Interviewer: A lone arginine sits among glutamates at this mostly helical site on the large subunit of bacterial molybdopterin converting factor. We start from a 90-residue minibinder.

The target: MAHAGRPSVDEWLQEAKRTCDLSATGMFLVHNGVVRGTSRSGDLVGGMDLSVDYERLDEIVESARLMEGITYVRAWVNEGSLAVGDDIMYVVVAGDIREHVFEALQALVKMIKTQVVKEIERPV

The starting binder: HHYERKQIEAKIKWAVELVFEILDLLHAIQNGQRGLIQKAKNVVQEALQTVKKGMKEARGIGDKKNLRRLKKFRAVVRMLRRSLQDLAAQ

Predicted complex (target, then binder):
Amino acid sequence: MAHAGRPSVDEWLQEAKRTCDLSATGMFLVHNGVVRGTSRSGDLVGGMDLSVDYERLDEIVESARLMEGITYVRAWVNEGSLAVGDDIMYVVVAGDIREHVFEALQALVKMIKTQVVKEIERPV
Amino acid sequence: HHYERKQIEAKIKWAVELVFEILDLLHAIQNGQRGLIQKAKNVVQEALQTVKKGMKEARGIGDKKNLRRLKKFRAVVRMLRRSLQDLAAQ
């Protein structure tokens, strides 16, 4: 759910280690999306306006928690007017083996970018 | 119960695929592709049936771990069903 400010990845990792099944957890993986100063077509970008569908985010996160080997999932998405270099999102996934964790993170990031976030790049 | 557990796990893997298909369908319907509502209802029904069958099998062999996973699956599919019902009513 949305926070008053940007969460701490370190605090998330500490909380995850206190709450997840450590006997079944072999790695944590953190994705940090950041506003890039150039678009995929190479145009200069001055910033980005983001809106977030929080209900869809909750559904996607809950669905990812069902994937094989996954023991922890948490996500935050930054809504509002962002500058280049600002964080777009944090996604943390933990699980039993690398292959399962990579698969889950890939699915999460793809679905968040395509179904949760509406991005409007601002030109320089 | 190695083979029975593998069959339960295969149903769980299939249920995950159905859940992600439902998410994609919800997104498409939300964006105006309302012709997909009946397909989404069919996939939800298949997901519920897959989960129910897996739960029966897990109970039959005392597989408490997979039974807990399947109960969580059922809750997620029901949540997605409610989202579909809301979109369909718009």
């Amino acid at each position: 759910m949305a926070h008053a400010g940007r969460p701490s990845v370190d605090e998330w990792l500490q909380e995850a280690k206190r709450t997840c099944d450590l006997s079944a957890t072999g790695m944590f993986l953190v994705h940090n999306g950041v506003v890039r100063g150039t678009s995929r077509s190479g145009d200069l970008v001055g910033g980005m306006d983001l809106s977030v569908d929080y209900e869809r985010l909750d559904e996607i996160v809950e669905s990812a928690r069902l994937m094989e080997g996954i023991t922890y999932v948490r996500a935050w998405v930054n809504e509002g007017s962002l500058a280049v270099g600002d964080d777009i999102m944090y996604v943390v996934v933990a699980g039993d083996i690398r292959e399962h964790v990579f698969e889950a993170l890939q699915a999460l990031v793809k679905m968040i970018k395509t179904q949760v976030v509406k991005e409007i790049e601002r030109p320089v | 119960h190695h083979y029975e557990r593998k069959q339960i796990e295969a149903k769980i893997k299939w249920a995950v695929e159905l859940v992600f298909e439902i998410l994609d369908l919800l997104h498409a319907i939300q964006n105006g592709q309302r012709g997909l509502i009946q397909k989404a209802k069919n996939v939800v029904q298949e997901a519920l049936q897959t989960v129910k069958k897996g739960m029966k099998e897990a109970r039959g062999i005392g597989d408490k771990k997979n039974l807990r996973r399947l109960k969580k699956f059922r809750a997620v599919v029901r949540m997605l069903r409610r989202s579909l019902q809301d979109l369909a009513a718009q």

Designer: Every structure and effect here comes from a prediction model, with no binding measured. The binder presents helix 1 (including positions 14 to 27) and helix 3 (including 73 to 83). Substituted residues are always the binder's, and their partners the target's. Each variant is compared with the template, the best design so far.

Interviewer: Trp14 has no steady contact, Leu26 grazes Arg56 and Glu59, and Phe73 rests on Leu66. Will p.Trp14Arg/p.Leu26Gln/p.Phe73Tyr let the binder engage the target more strongly?

Designer: Yes, far more strongly, by prediction, and it becomes the template. Gln26 and the binder's Leu23 backbone hydrogen-bond to Arg56, and Tyr73 to Leu66's backbone, though Leu23 loses its packing. An amide plausibly suits arginine better than leucine does, but no substitution earns sole credit.

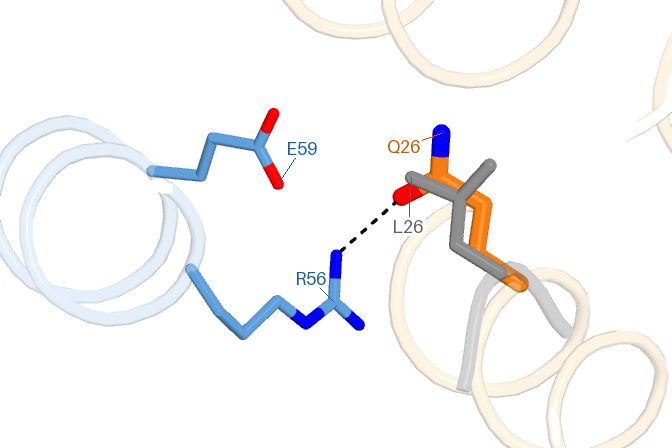
Position 26, p.Leu26Gln, with the old side chain gray, the new orange, and target Arg56 and Glu59 blue. Only one of the repeated predictions is pictured each time, with dashes for its possible hydrogen bonds; a bond that most other predictions lack is treated as absent in the text.

Interviewer: His27 touches Gln115, Met79 lies against Glu59 and Glu62, and Gly35, in helix 2, has no steady partner. Is p.His27Phe/p.Gly35Ala/p.Met79Arg a downgrade?

Designer: Yes, a large predicted downgrade. Phe27 meets Arg56 and Gln115, and Arg79 forms salt bridges with both glutamates. However, binder Gln26 and Ser83 lose their hydrogen bonds, which may outweigh those gains.

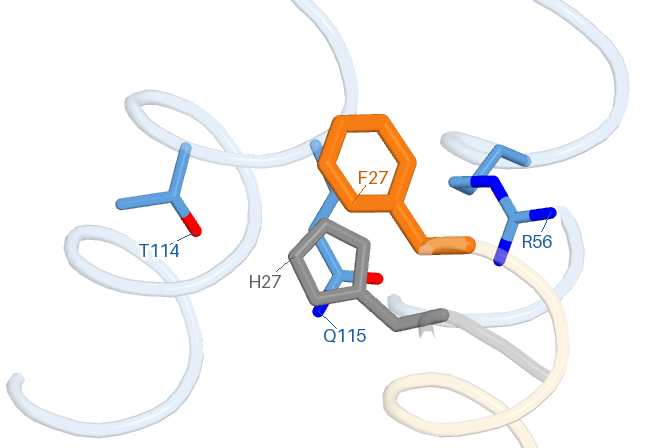
Substitution p.His27Phe beside target Arg56, Thr114 and Gln115.

Interviewer: Gln26 bonds to Arg56, Val76 contacts Glu62 and Leu66, and Leu80 touches Glu59. Would p.Gln26Ile/p.Val76Leu/p.Leu80Ile lose grip?

Designer: Yes, its modelled grip loosens greatly, with no reliable placement. Isoleucine cannot make Gln26's hydrogen bond, though reshaping helix 3's face may also matter.

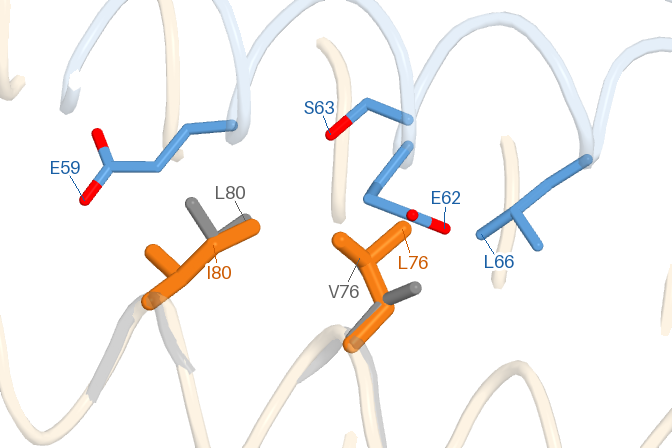
Substitutions p.Val76Leu/p.Leu80Ile overlaid on the template's pose, with target Glu59, Glu62 and Leu66.

Interviewer: Val19 sits against Ser63. Is binding enhanced by p.Val19Gln?

Designer: No, predicted binding is greatly diminished. Gln19 adds a hydrogen bond to Ser63's backbone, but binder Val76 and Met79 lose contact with Glu62. The longer side chain may disturb how helix 3 sits.

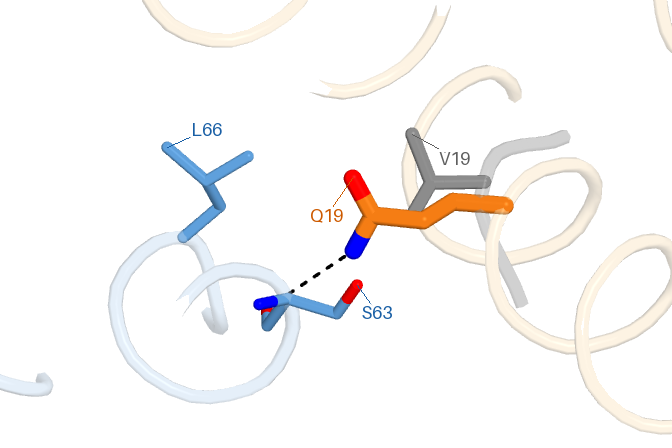
Substitution p.Val19Gln beside target Ser63 and Leu66.

Interviewer: Phe20 nestles against Ser63, Met67 and Met111, while Val76 and Leu80 cover Glu62, Leu66 and Glu59. Will the target be bound less tightly after p.Phe20Tyr/p.Val76Ala/p.Leu80Val?

Designer: Yes, far less tightly in the model, which finds no dependable arrangement. A hydroxyl near the methionines and two smaller side chains could each spoil the packing.

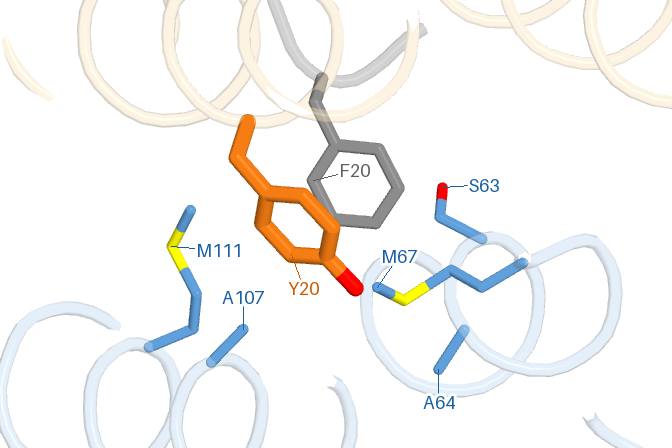
Substitution p.Phe20Tyr among target Ser63, Met67 and Met111.

Interviewer: Leu23's backbone bonds to Arg56, His27 touches Gln115, and Leu80 meets Glu59. Is p.Leu23Met/p.His27Asp/p.Leu80Ser a gain-of-affinity variant?

Designer: No, it sharply reduces predicted affinity, and its position is uncertain. Adding an acid near an acidic site and removing Leu80's bulk are both possible causes.

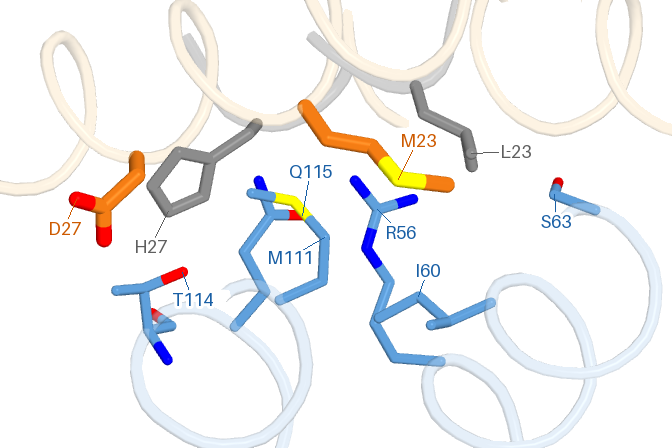
Substitutions p.Leu23Met/p.His27Asp with target Arg56, Met111 and Gln115.

Interviewer: Val16 touches Leu66, with Leu23 at Arg56 and Leu80 at Glu59. Will p.Val16Phe/p.Leu23Arg/p.Leu80Lys engage the target more strongly?

Designer: No, much less strongly, as computed, and no trustworthy complex emerges. Positive charges might seem suited to the glutamates, but the leucines may supply packing that charged side chains cannot.

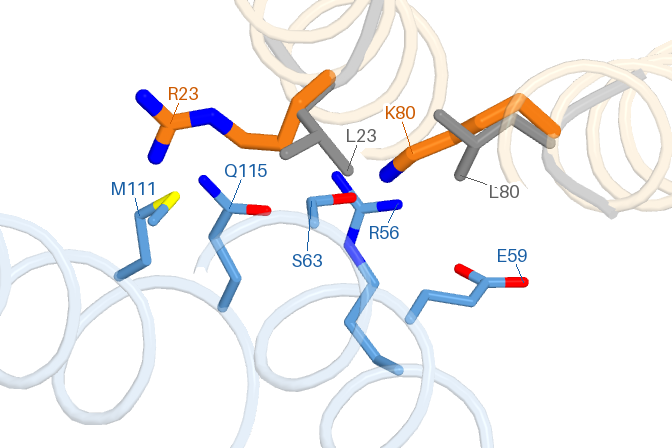
Substitutions p.Leu23Arg/p.Leu80Lys overlaid on the template's pose, with target Arg56, Glu59 and Met111.

Interviewer: Should p.Phe20Ile/p.Leu23Glu/p.Leu80Asn be considered a downgrade? It replaces the ring against Met67 and Met111, and the leucines at Arg56 and Glu59.

Designer: Yes, a severe downgrade is predicted, with no settled docking. Lost hydrophobic surface is a likely reason, although the three effects cannot be separated.

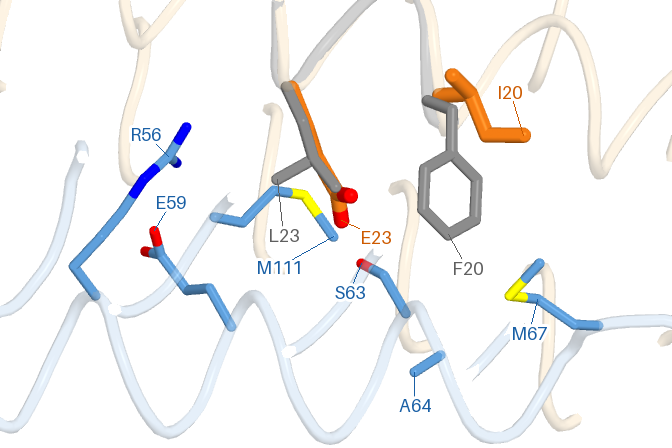
Substitutions p.Phe20Ile/p.Leu23Glu overlaid on the template's pose, with target Arg56, Met67 and Met111.

Interviewer: Tyr73 holds Leu66, Phe20 the methionines, and Leu80 Glu59. If p.Phe20Tyr/p.Tyr73Val/p.Leu80Val were made, would it lose grip?

Designer: Yes, its expected grip loosens markedly, leaving no contacts to trust. It shares p.Phe20Tyr/p.Leu80Val with an earlier poor variant, so Val73 need not be responsible.

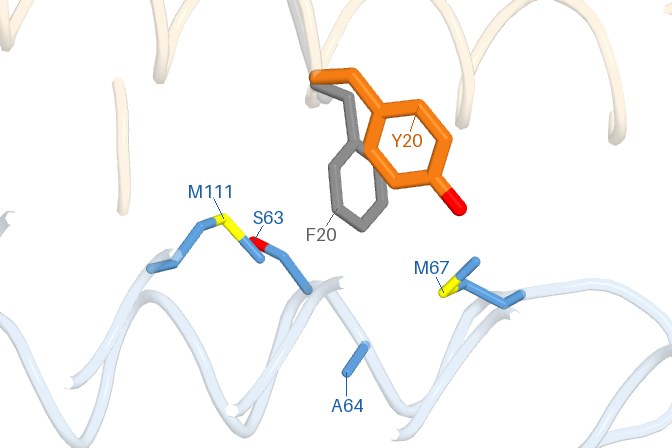
Substitution p.Phe20Tyr overlaid on the template's pose, with target Ser63, Met67 and Met111.

Interviewer: Val16 leans on Leu66. Is binding enhanced by p.Val16Arg?

Designer: No, computed binding is diminished. Arg16 hydrogen-bonds to Leu66's backbone and reaches Met67 and Glu68. Those contacts perhaps fail to repay the loss of valine's compact nonpolar fit.

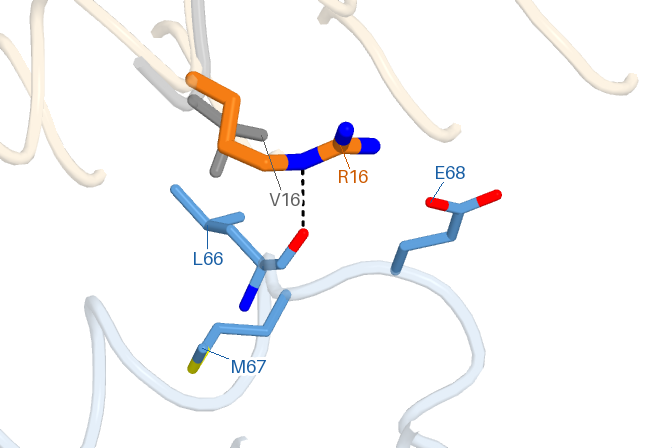
Substitution p.Val16Arg beside target Leu66, Met67 and Glu68.

Interviewer: Ser83 hydrogen-bonds to Glu59, Met79 spans Glu59 and Glu62, and Phe20 meets the methionines. Will the target be bound less tightly after p.Phe20Tyr/p.Met79Asn/p.Ser83Glu?

Designer: Yes, far less tightly, by prediction, with no credible placement. Glu83 may repel the target's glutamates, though Tyr20 also recurs in poor variants.

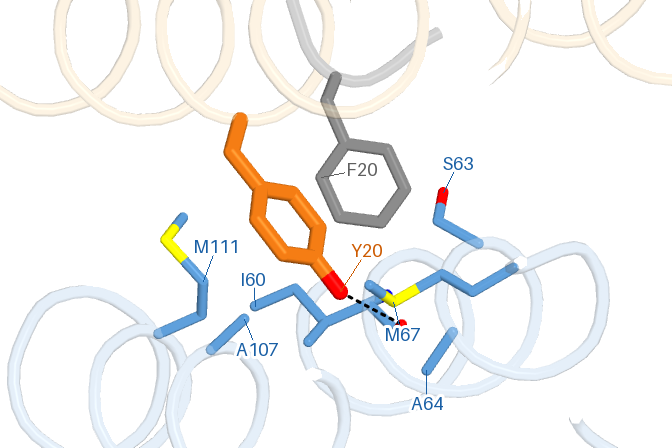
Substitution p.Phe20Tyr with target Ile60, Ser63, Met67 and Met111.

Interviewer: Gln26 hydrogen-bonds to Arg56. Is p.Gln26Trp a gain-of-affinity substitution?

Designer: No, modelled affinity falls steeply, and this change alone leaves the docking unresolved. Tryptophan lacks the amide oxygen that accepts arginine's hydrogen bond, and may also be too bulky.

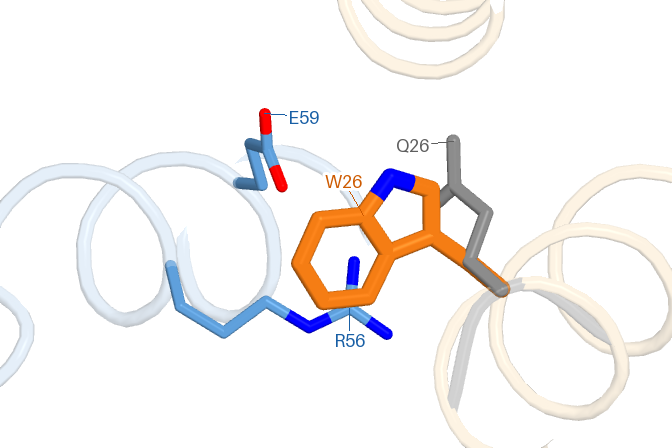
Substitution p.Gln26Trp overlaid on the template's pose, with target Arg56 and Glu59.

Interviewer: Will p.Gln26Met/p.Val76Thr/p.Leu80Arg engage the target more strongly? Those positions contact Arg56, the Glu62 and Leu66 pair, and Glu59, respectively.

Designer: No, far less strongly in the prediction, which cannot place the binder with confidence. Removing the amide while making two nonpolar positions polar probably mismatches this surface.

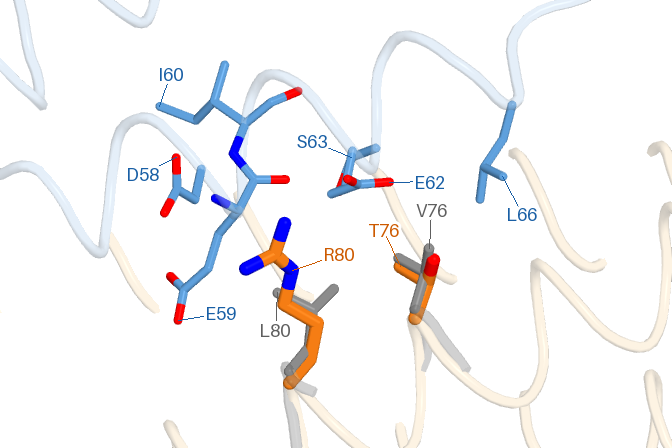
Substitutions p.Val76Thr/p.Leu80Arg overlaid on the template's pose, with target Glu59, Glu62 and Leu66.

Interviewer: Val16 touches Leu66, Gln26 bonds to Arg56, and His27 meets Gln115. Is p.Val16Met/p.Gln26Trp/p.His27Tyr a downgrade?

Designer: Yes, a major computed downgrade. The binder sits differently, with Met16 on Met67, Trp26 on Thr114 and Tyr27 just brushing Arg40. Since p.Gln26Trp is harmful alone, it probably contributes here.

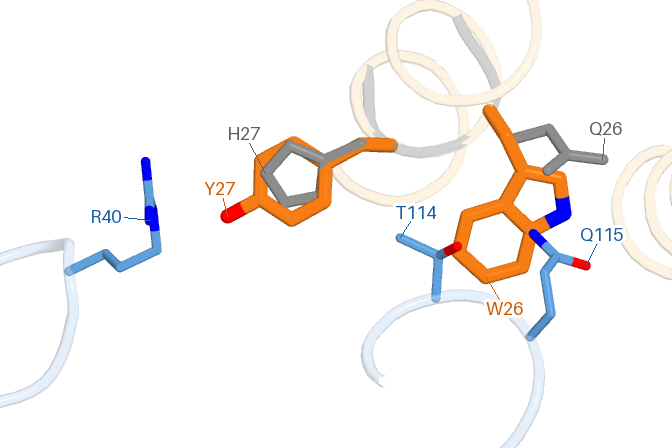
Substitutions p.Gln26Trp/p.His27Tyr, the template overlaid on the new pose, with target Arg40, Thr114 and Gln115.

Interviewer: Met79 lies along Glu59 and Glu62. Would p.Met79Arg by itself lose grip?

Designer: Yes, its predicted grip loosens greatly. Arg79 forms a salt bridge with Glu62, but binder Val16 and Val76 both leave Leu66. In both Arg79 variants, charge pairing seems to come at the expense of other contacts.

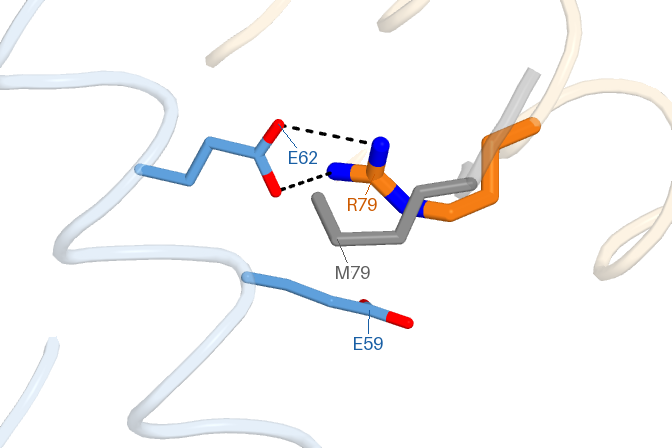
Substitution p.Met79Arg beside target Glu59 and Glu62.

Interviewer: Tyr73 rests on Leu66 and hydrogen-bonds to its backbone. Is binding enhanced by p.Tyr73Thr?

Designer: Yes, predicted binding is enhanced, and this becomes the template. Thr73 still touches Leu66, without the hydrogen bond, and binder Val76 gains contact with Ser63. A smaller residue may let helix 3 settle better.

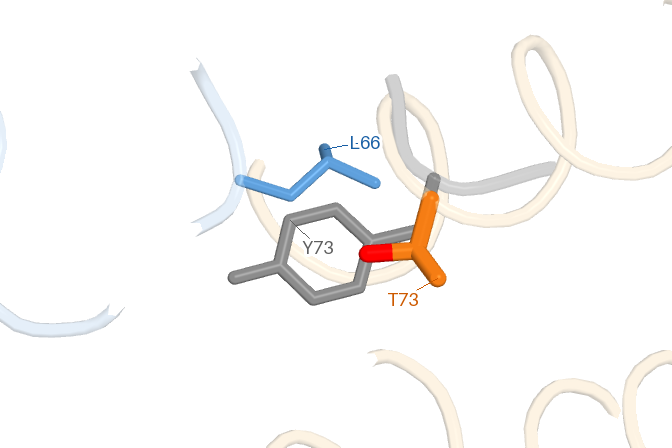
Substitution p.Tyr73Thr beside target Leu66.

Interviewer: Ser83 hydrogen-bonds to Glu59. Will the target be bound less tightly after p.Ser83Lys?

Designer: No, about equally tightly in the model, so the template keeps serine. Lys83 forms salt bridges with Glu55 and Glu59, but lies near positive Arg56, and binder Met79 loses Glu62. These effects may cancel.

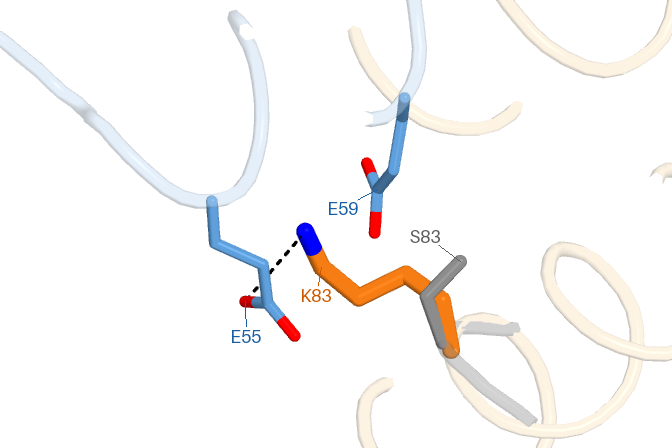
Substitution p.Ser83Lys beside target Glu55 and Glu59.

Interviewer: Which design is best overall?

Designer: The one carrying p.Trp14Arg/p.Leu26Gln/p.Phe73Thr, predicted to bind far better than the start.

Its sequence: HHYERKQIEAKIKRAVELVFEILDLQHAIQNGQRGLIQKAKNVVQEALQTVKKGMKEARGIGDKKNLRRLKKTRAVVRMLRRSLQDLAAQ

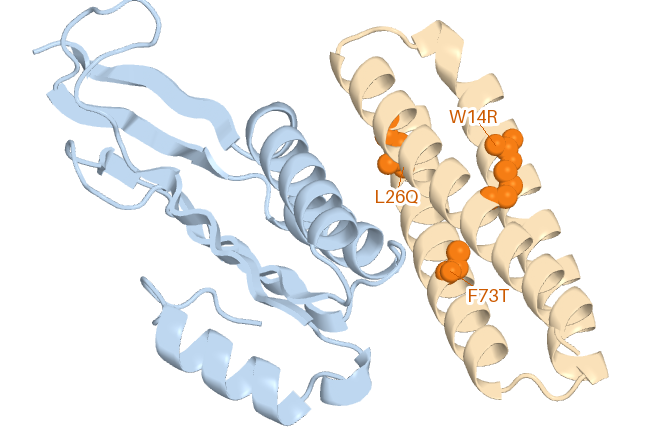
The final complex, target pale blue and binder pale orange, with side chains that differ from the start as orange spheres.

Interviewer: What does this target want from a binder?

Designer: On helix 1, the predictions favor glutamine at 26 to hydrogen-bond with target Arg56, and compact valines at 16 and 19 against Leu66 and Ser63. On helix 3, they favor threonine over tyrosine at 73 and methionine over arginine at 79, while 83 accepts serine or lysine. They also favor keeping the binder's nonpolar Phe20, Leu23, Val76 and Leu80, along with His27, although these change only in combinations, so their individual importance is uncertain.

They argue against tryptophan at 26, long polar side chains at 16 or 19, and trading existing packing for an extra salt bridge or hydrogen bond, however inviting the target's glutamates look.